The target is a DNA-binding transcriptional regulator of the MarR family, from Eubacteriales. The binding site lies mostly on its helices and takes in two stretches of sequence. One runs from around H17 to S35 and includes a short loop at G28, L29 and D30. The other runs from around L55 to L74 and includes the charged residues D67, R68, R71 and D72.

Target sequence: MDNVLTTSLYLAFKKVHIHFTALAEEMGLDSAPLSALIKLWQQDGLTITELGEKLFLKASTITSLVDRMERDGLVRRERNHEDRRVVRIYLTEKARELQGKFPNFEQYIAEKTKDKLSKEETELLITLLNKMESAL

The binder is an antibody Fv, with residues numbered sequentially along each chain rather than by an antibody numbering scheme. Binder residues are labelled heavy or light, and residues with neither label belong to the target.

Starting design: VH: QVQLQQSGTELMRPGASVKISCKAFGYIFTYSGFNWMKQRPGQGLDWIGYINSDGRSKTNNRKFKGKATLTVDRSSSTAYMELSSLTSEDSAVYYCAREKGLQWFLAYWGQGTLVTVSA VL: DIVLTQSPTYLAVSLGQRATISCRASESLSEMFGNYLHWYQQKPGQPPKLLIYRASKLASGIPARFSGSGSRTDFTLTINPVETDDVATYYCQQDFGLTFTFGSGTKLEIK

Backbone model:
Amino acid sequence: MDNVLTTSLYLAFKKVHIHFTALAEEMGLDSAPLSALIKLWQQDGLTITELGEKLFLKASTITSLVDRMERDGLVRRERNHEDRRVVRIYLTEKARELQGKFPNFEQYIAEKTKDKLSKEETELLITLLNKMESAL
Amino acid sequence: QVQLQQSGTELMRPGASVKISCKAFGYIFTYSGFNWMKQRPGQGLDWIGYINSDGRSKTNNRKFKGKATLTVDRSSSTAYMELSSLTSEDSAVYYCAREKGLQWFLAYWGQGTLVTVSA
Amino acid sequence: DIVLTQSPTYLAVSLGQRATISCRASESLSEMFGNYLHWYQQKPGQPPKLLIYRASKLASGIPARFSGSGSRTDFTLTINPVETDDVATYYCQQDFGLTFTFGSGTKLEIK
Repeated sequence: MDNVLTTSLYLAFKKVHIHFTALAEEMGLDSAPLSALIKLWQQDGLTITELGEKLFLKASTITSLVDRMERDGLVRRERNHEDRRVVRIYLTEKARELQGKFPNFEQYIAEKTKDKLSKEETELLITLLNKMESAL
Repeated sequence: QVQLQQSGTELMRPGASVKISCKAFGYIFTYSGFNWMKQRPGQGLDWIGYINSDGRSKTNNRKFKGKATLTVDRSSSTAYMELSSLTSEDSAVYYCAREKGLQWFLAYWGQGTLVTVSA
Repeated sequence: DIVLTQSPTYLAVSLGQRATISCRASESLSEMFGNYLHWYQQKPGQPPKLLIYRASKLASGIPARFSGSGSRTDFTLTINPVETDDVATYYCQQDFGLTFTFGSGTKLEIK
């Protein structure tokens, strides 16, 4: 395999995602709602548009995801009284209880990679990925 | 371990209504609801709708609006689907199914209920 | 609604050979979190049985000769080697959209 930047990035992401999906299944969740929960645990009351942007999901997809999460009792919608187009997404108590069961995924991945990546290499990798993101 | 048992075959006339049941047995997650599917003879599957285990949240396929009414009895862990104004187009096997926890795939299926509508 | 197109409608395969069934979606089922395409087996007189979930994950109790692959709009179910117990109709299903939809089915027969 050629040492092409985009291929290496894809493969690393793919492997990290496999671990994330396994975590979701261990919690009894699909990975899509877990990803949304992580964003809402950081900032509850995101608009549906803001949540979709943070997850890189198109409008129809974020609407479907929120519909399913609401059906499952993980979130509730509130429409803005003054602008009915603004819909904010709030965690339920069930979703707050799940937060307590969510392990530190960043620490988990760091432990998995510590024998292959030094602290210095990890810090450099983060810096380079941020530069790449800023240029795109 | 998880089982879904549906009510028996229904032989119906046009214009009548029929109510079929799906009872859940075994270990199940409290929040998982019931999905319903229609399968006509020799045909594929159509999703009818979903109702959560407490009956408060429902989602229906627009295709079945006014045809199917979903309810649940929490005390008996039983879901119901009522089909109204029956026609020959409603002759099918109807399945209930549930997700595994809150994971989005239909892991548990009932045995099916045959509804036959004949003039 | 998301339309799922299966091919072929009928598939005849010799025992011990490979069977390949295709499912194509009218829009992507793959956002950043995975593939929301599932495969079911249905034998005559029986309910559907889950084989593969999330495009490629083997359901509990399903033999490893079943596998799934694909992403976005193009998905494949592979049975290798085909056994007599595999005579059935196979359906793909998506639950990414607002309405769950199924493919039209592929009937597998032994030559």

All structures and binding effects described here were computed, and none was measured in a laboratory.

## Variant 1: heavy S57G

Heavy S57G was predicted to bind worse than the starting design. The serine, in CDR-H2, had only grazed R71, yet with glycine the complex could not be modelled reliably. So faint a contact hardly explains the result, though glycine may have made the loop more flexible.

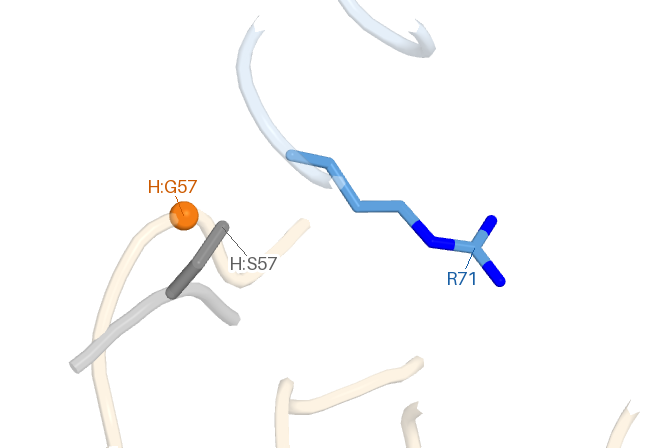
Heavy S57G beside target R71, with the old side chain in gray, the new one in orange and target residues in blue. These views use one predicted model apiece and draw its polar contacts as dashes; a bond that most other predictions lack is treated as absent in the text.

## Variant 2: heavy Y50D

Heavy Y50D brought a large predicted loss. The CDR-H2 tyrosine had rested against R71, and the aspartate variant had no dependable binding pose. An acid might seem a natural partner for arginine, but arginine also lies well against a flat ring. Losing that broad surface probably cost more than a short, charged side chain could return.

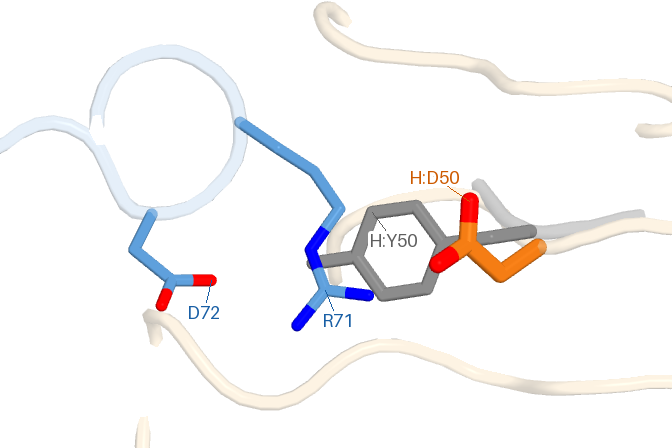
Heavy Y50D laid onto the earlier design's pose, with target R71 and D72.

## Variant 3: heavy Y50D/L102W/W104G

The combination heavy Y50D/L102W/W104G was predicted to bind far worse. In CDR-H3, heavy L102 had nestled among L29, D72 and L74 while making a backbone-to-backbone hydrogen bond with G28. Heavy W104 had leaned on R68 and hydrogen-bonded to D72. The variant could not be placed with confidence, and since heavy Y50D was damaging alone, it says little about the other two substitutions.

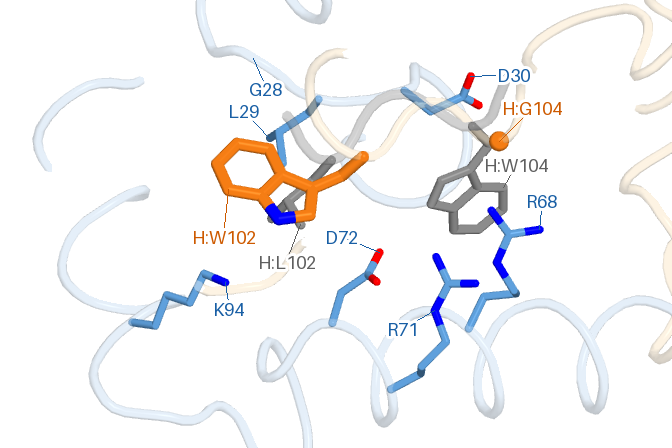
Heavy L102W/W104G laid onto the earlier design's pose, with target residues including G28, L29, R68 and D72.

## Variant 4: heavy W104I with light E27Y/E31I

Heavy W104I with light E27Y/E31I also gave a large predicted loss. In CDR-L1, light E27 had made no consistent contact, and light E31 had only brushed L57 and T61. Heavy W104 was the most engaged of the three, so losing its ring against R68 and its bond to D72 is a plausible cause, though no trustworthy pose emerged to check this. The starting design remained the best design so far.

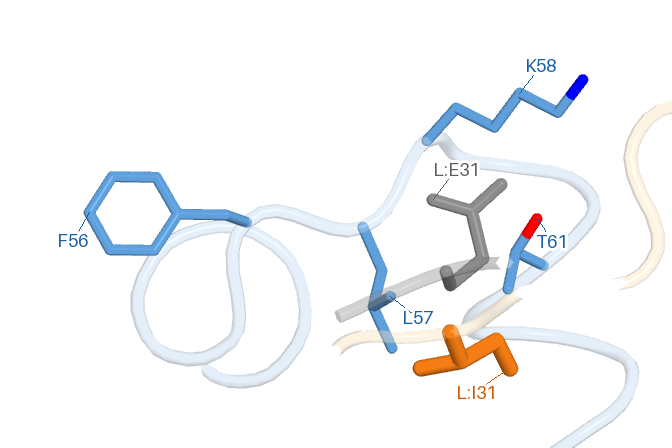
Light E31I laid onto the earlier design's pose, with target F56, L57, K58 and T61.

## Variant 5: heavy Y50F/S57Y with light Y53Q

Heavy Y50F/S57Y with light Y53Q was predicted to bind far better. Heavy F50 kept the contact with R71 without the tyrosine hydroxyl, and heavy Y57 now lay against the arginine that serine had scarcely reached. In the framework, light Q53 gave up the tyrosine's hydrogen bond to E25. Elsewhere, the heavy W104 backbone gained a hydrogen bond to D30, and light L98 met R68.

The extra aromatic surface around R71 is an appealing explanation, although no substitution was tested alone. All three were carried forward.

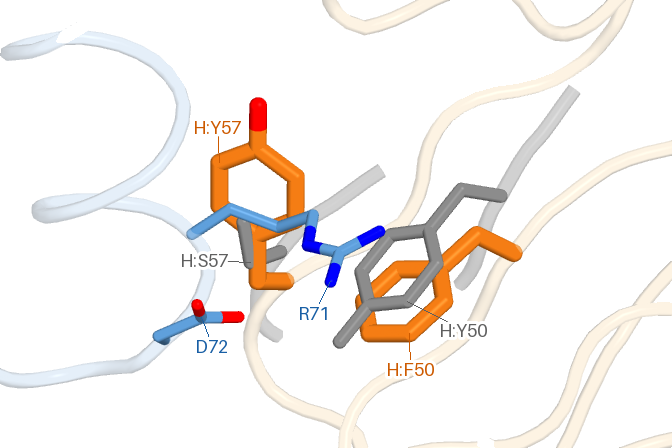
Heavy Y50F/S57Y with target R71 and D72.

## Variant 6: heavy E99D

With heavy E99D, predicted binding fell sharply. In the best design so far, this CDR-H3 glutamate formed salt bridges with R68 and R71, despite sitting near the like-charged D72. Aspartate keeps the charge but is one carbon shorter, and it left the pose uncertain. The position probably needs reach as well as charge.

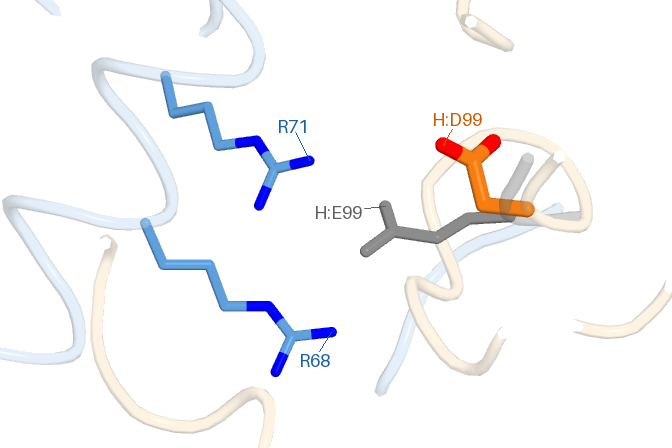
Heavy E99D with target R68 and R71.

## Variant 7: light D95Q

Light D95Q produced a predicted gain. The CDR-L3 aspartate had hydrogen-bonded to R68 through its backbone, whereas the glutamine made only passing contact. Light Y36 settled against D30, and heavy E99 was no longer close to D72, while the heavy W104 bond to D72 and the light E31 contact with T61 disappeared.

The benefit may have come from a small shift of the interface that eased charge repulsion, since the glutamine itself added no contact. This became the best design so far.

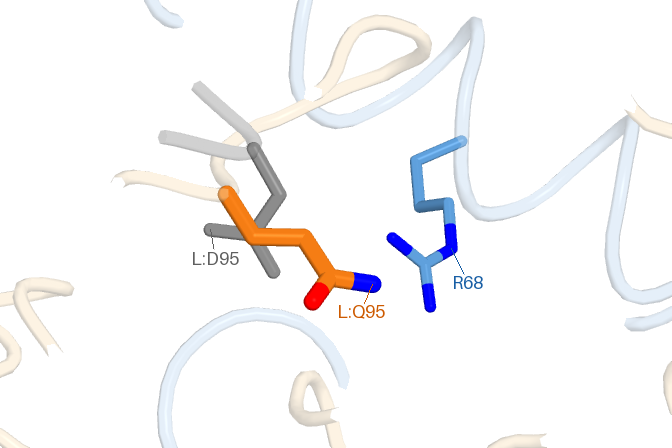
Light D95Q with target R68.

## Variant 8: heavy F50P

Heavy F50P was predicted to bind much worse. Proline still contacted R71, heavy W104 picked up A32, and light F96 exchanged packing against S64 for a backbone hydrogen bond to it. These changes do not account for so large a loss. Proline lacks a broad aromatic face, however, and may also strain the strand leading into the loop.

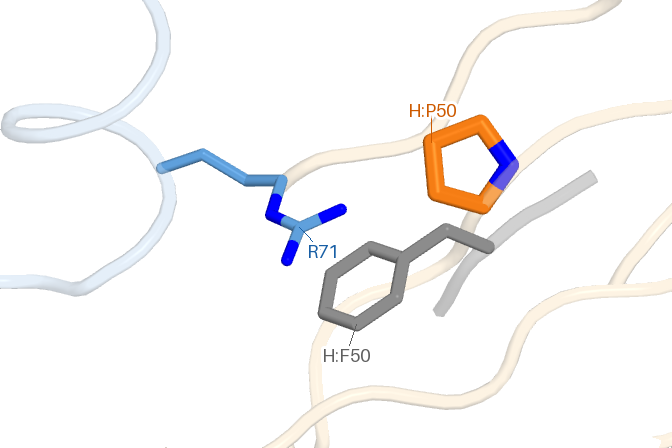
Heavy F50P with target R71.

## Variant 9: heavy F29T/Y57A with light G97S

Heavy F29T/Y57A with light G97S led to a predicted loss. Heavy position 29, in CDR-H1, stayed clear of the target. Heavy A57 hardly reached R71, and light S97, in CDR-L3, lost the glycine's backbone hydrogen bond to R68. Heavy E99 was again near D72, and light Y36 left D30. Some earlier contacts returned, but a weaker hold on both arginines may have outweighed them.

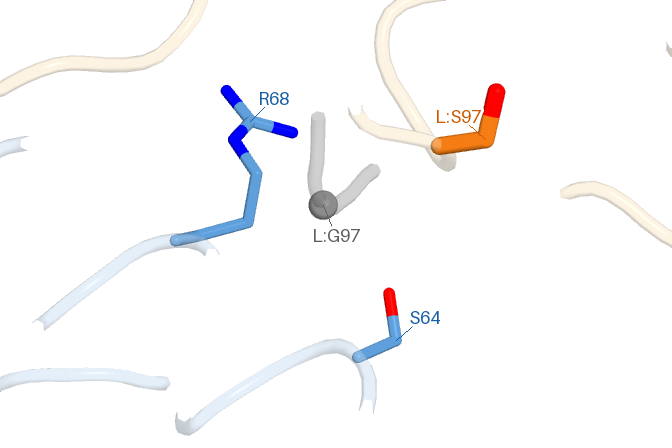
Light G97S with target S64 and R68.

## Variant 10: heavy F50V

For heavy F50V, the prediction was a large loss. Valine made only glancing contact with R71, and heavy Q103 lost its packing and backbone hydrogen bond with G28, although new contacts appeared elsewhere. With aspartate, proline and valine all faring poorly, heavy position 50 appears to need an aromatic ring, and hydrophobicity alone seems insufficient.

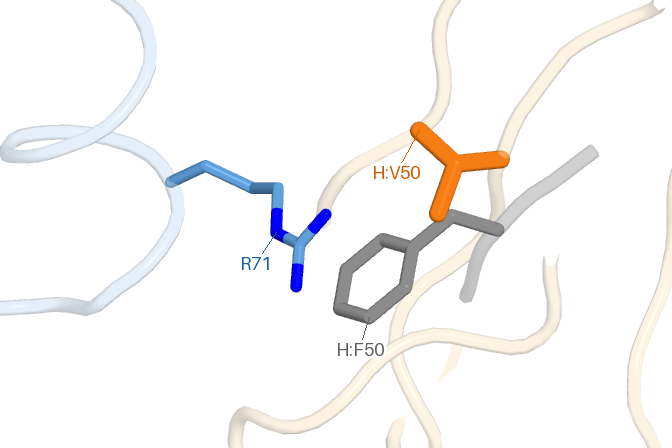
Heavy F50V with target R71.

## Variant 11: light F33L

Light F33L left predicted binding about the same. The CDR-L1 phenylalanine had sat against A32, S35 and L57, with backbone hydrogen bonds to H17 and S31. Leucine lay against F13 and H17 instead, while light M32 took up contacts with A32 and L65. The loop seems able to cover this largely nonpolar surface in more than one way. Light F33 was retained.

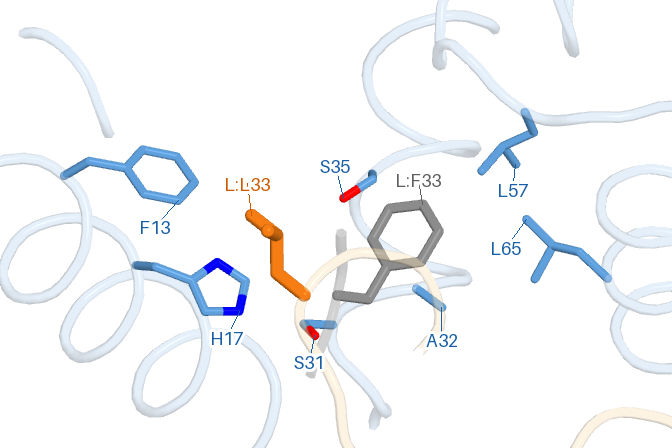
Light F33L with target residues including F13, H17, A32, S35 and L57.

## Variant 12: heavy L102F with light Y36R/L98P

Heavy L102F with light Y36R/L98P was predicted to bind far worse. Heavy F102 kept the backbone bond to G28 and added one to D30, but lost L74. In CDR-L1, light R36 formed a salt bridge with D30, where tyrosine had packed, and hydrogen-bonded to S31 in place of the A32 backbone. In CDR-L3, light P98 kept the leucine's contact with D67 but lost R71. The new polar bonds may not have compensated for poorer packing, though no single substitution can be blamed.

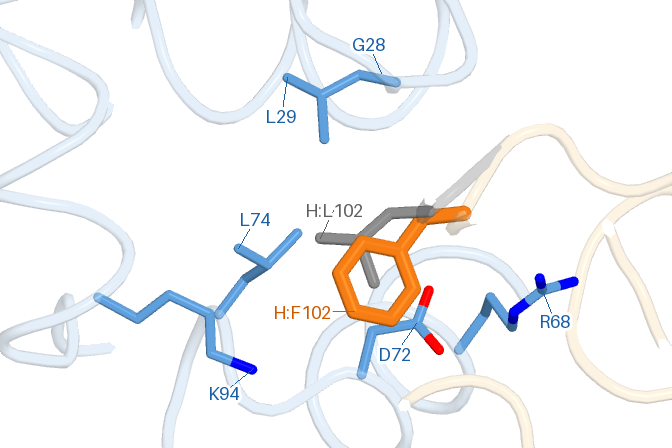
Heavy L102F with target residues including G28, L29, D72 and L74.

## Variant 13: heavy Y31F with light L98H

A large predicted loss followed heavy Y31F with light L98H. Heavy position 31, in CDR-H1, stayed peripheral, skimming K94 and now D72 too. Light H98 touched D67 but not R71, and heavy Q103 lost its backbone bond to G28. Both variants that replaced light L98 lost its contact with R71, which suggests the leucine matters, though each carried other changes.

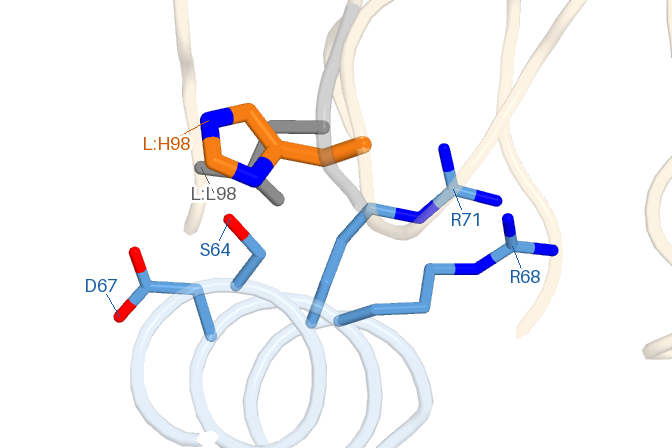
Light L98H with target S64, D67, R68 and R71.

## Variant 14: heavy S32F/W104Y

Heavy S32F/W104Y was predicted to bind better. Heavy position 32, in CDR-H1, had no lasting target contact as either residue. Heavy Y104 kept the tryptophan's packing against D30, P33 and R68, but gave up L65 and the backbone bond to D30. Light F96 gained contacts with A32 and L65, and light E31 returned to T61.

The smaller ring may have made room for light F96, or heavy F32 may have helped shape the loops. Their effects were not separated, and both were carried forward.

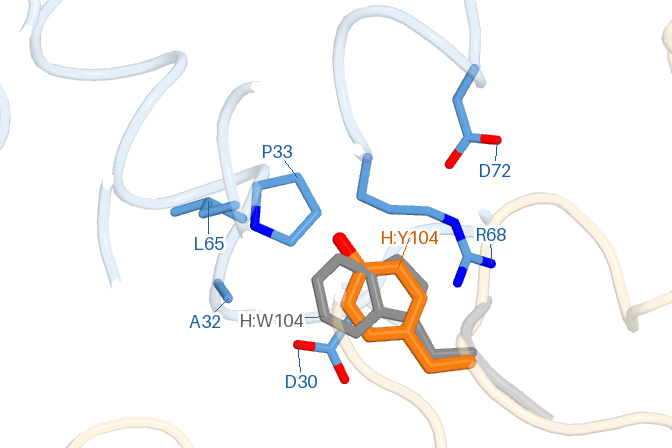
Heavy W104Y with target residues including D30, P33, L65 and R68.

## Variant 15: heavy Y104W with light M32F/F33G

Heavy Y104W with light M32F/F33G gave much weaker predicted binding. The restored tryptophan reached L65 and D72, and light F96 lost A32. Light G33 made almost no contact, while light F32, replacing a scarcely engaged methionine, took over A32, S35 and L57. The surface stayed covered, so the contacts do not readily explain the loss. Tryptophan had been tolerated earlier, which casts some suspicion on the rearranged CDR-L1.

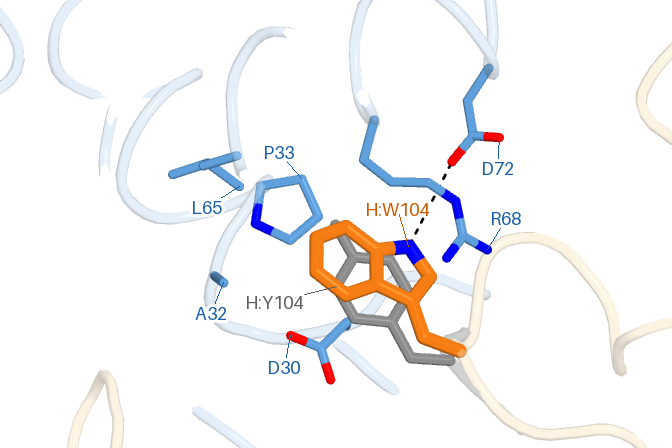
Heavy Y104W with target residues including D30, P33, L65, R68 and D72.

## Variant 16: heavy Y104R with light Q53H/F100E

Heavy Y104R with light Q53H/F100E was predicted to bind far worse. Heavy R104 made a backbone bond to D30 but lost the ring's packing against D30 and P33, and placed a positive charge near R68 and R71. Light H53 lost the faint contact with E25. Light E100 in CDR-L3, replacing a phenylalanine that had just grazed both arginines, formed a salt bridge with R71. Light E31 gained one with R68, while heavy E99 lost its own to R68. Repulsion and lost packing plausibly outweighed the new charge pairs.

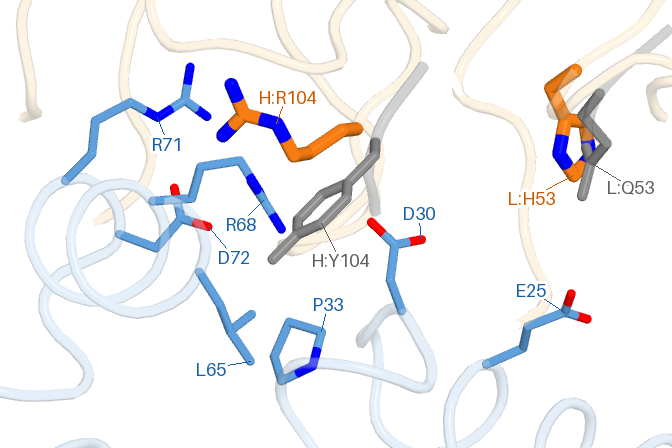
Heavy Y104R and light Q53H with target residues including E25, D30, R68 and R71.

## The resulting design

The best design overall was variant 14, carrying heavy S32F/Y50F/S57Y/W104Y and light Y53Q/D95Q. It was predicted to bind far better than the start, with a confidently modelled interface.

Final design: VH: QVQLQQSGTELMRPGASVKISCKAFGYIFTYFGFNWMKQRPGQGLDWIGFINSDGRYKTNNRKFKGKATLTVDRSSSTAYMELSSLTSEDSAVYYCAREKGLQYFLAYWGQGTLVTVSA VL: DIVLTQSPTYLAVSLGQRATISCRASESLSEMFGNYLHWYQQKPGQPPKLLIQRASKLASGIPARFSGSGSRTDFTLTINPVETDDVATYYCQQQFGLTFTFGSGTKLEIK

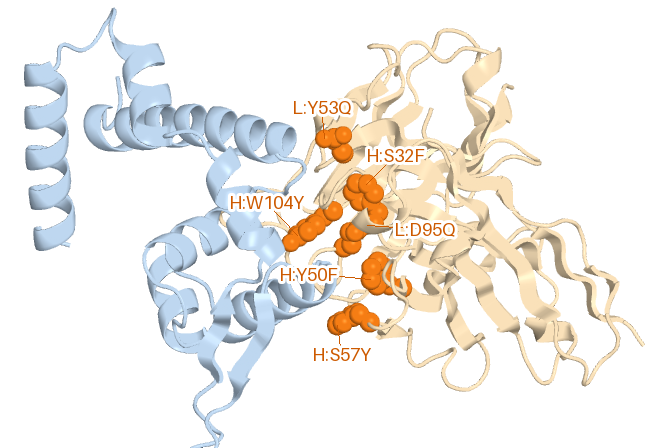
The whole final complex, with the target in pale blue, the binder in pale orange and side chains that differ from the start as orange spheres.

## What this target wants

The predictions favor surrounding R68 and R71 with aromatic surface and a well-placed acid. The clearest evidence is for an aromatic ring at heavy 50 and glutamate at heavy 99. Combined variants also support tyrosine at heavy 57, an aromatic at heavy 104, glycine at light 97 and leucine at light 98. Neutral glutamine was preferred to aspartate at light 95.

Around the G28 to D30 loop, the favored design used heavy L102 for backbone bonding and nonpolar packing, light Y36 against D30, and light K57 in a salt bridge with E25. The surface around A32 was covered by the hydrophobic light F96 and light F33, with leucine an equally good option at light 33.

The predictions argue against small residues or proline at heavy 50, a shorter acid at heavy 99, glycine at heavy 57 and, less certainly, a positive charge at heavy 104. They also caution against trading close packing for new salt bridges, which appeared here in variants with large predicted losses.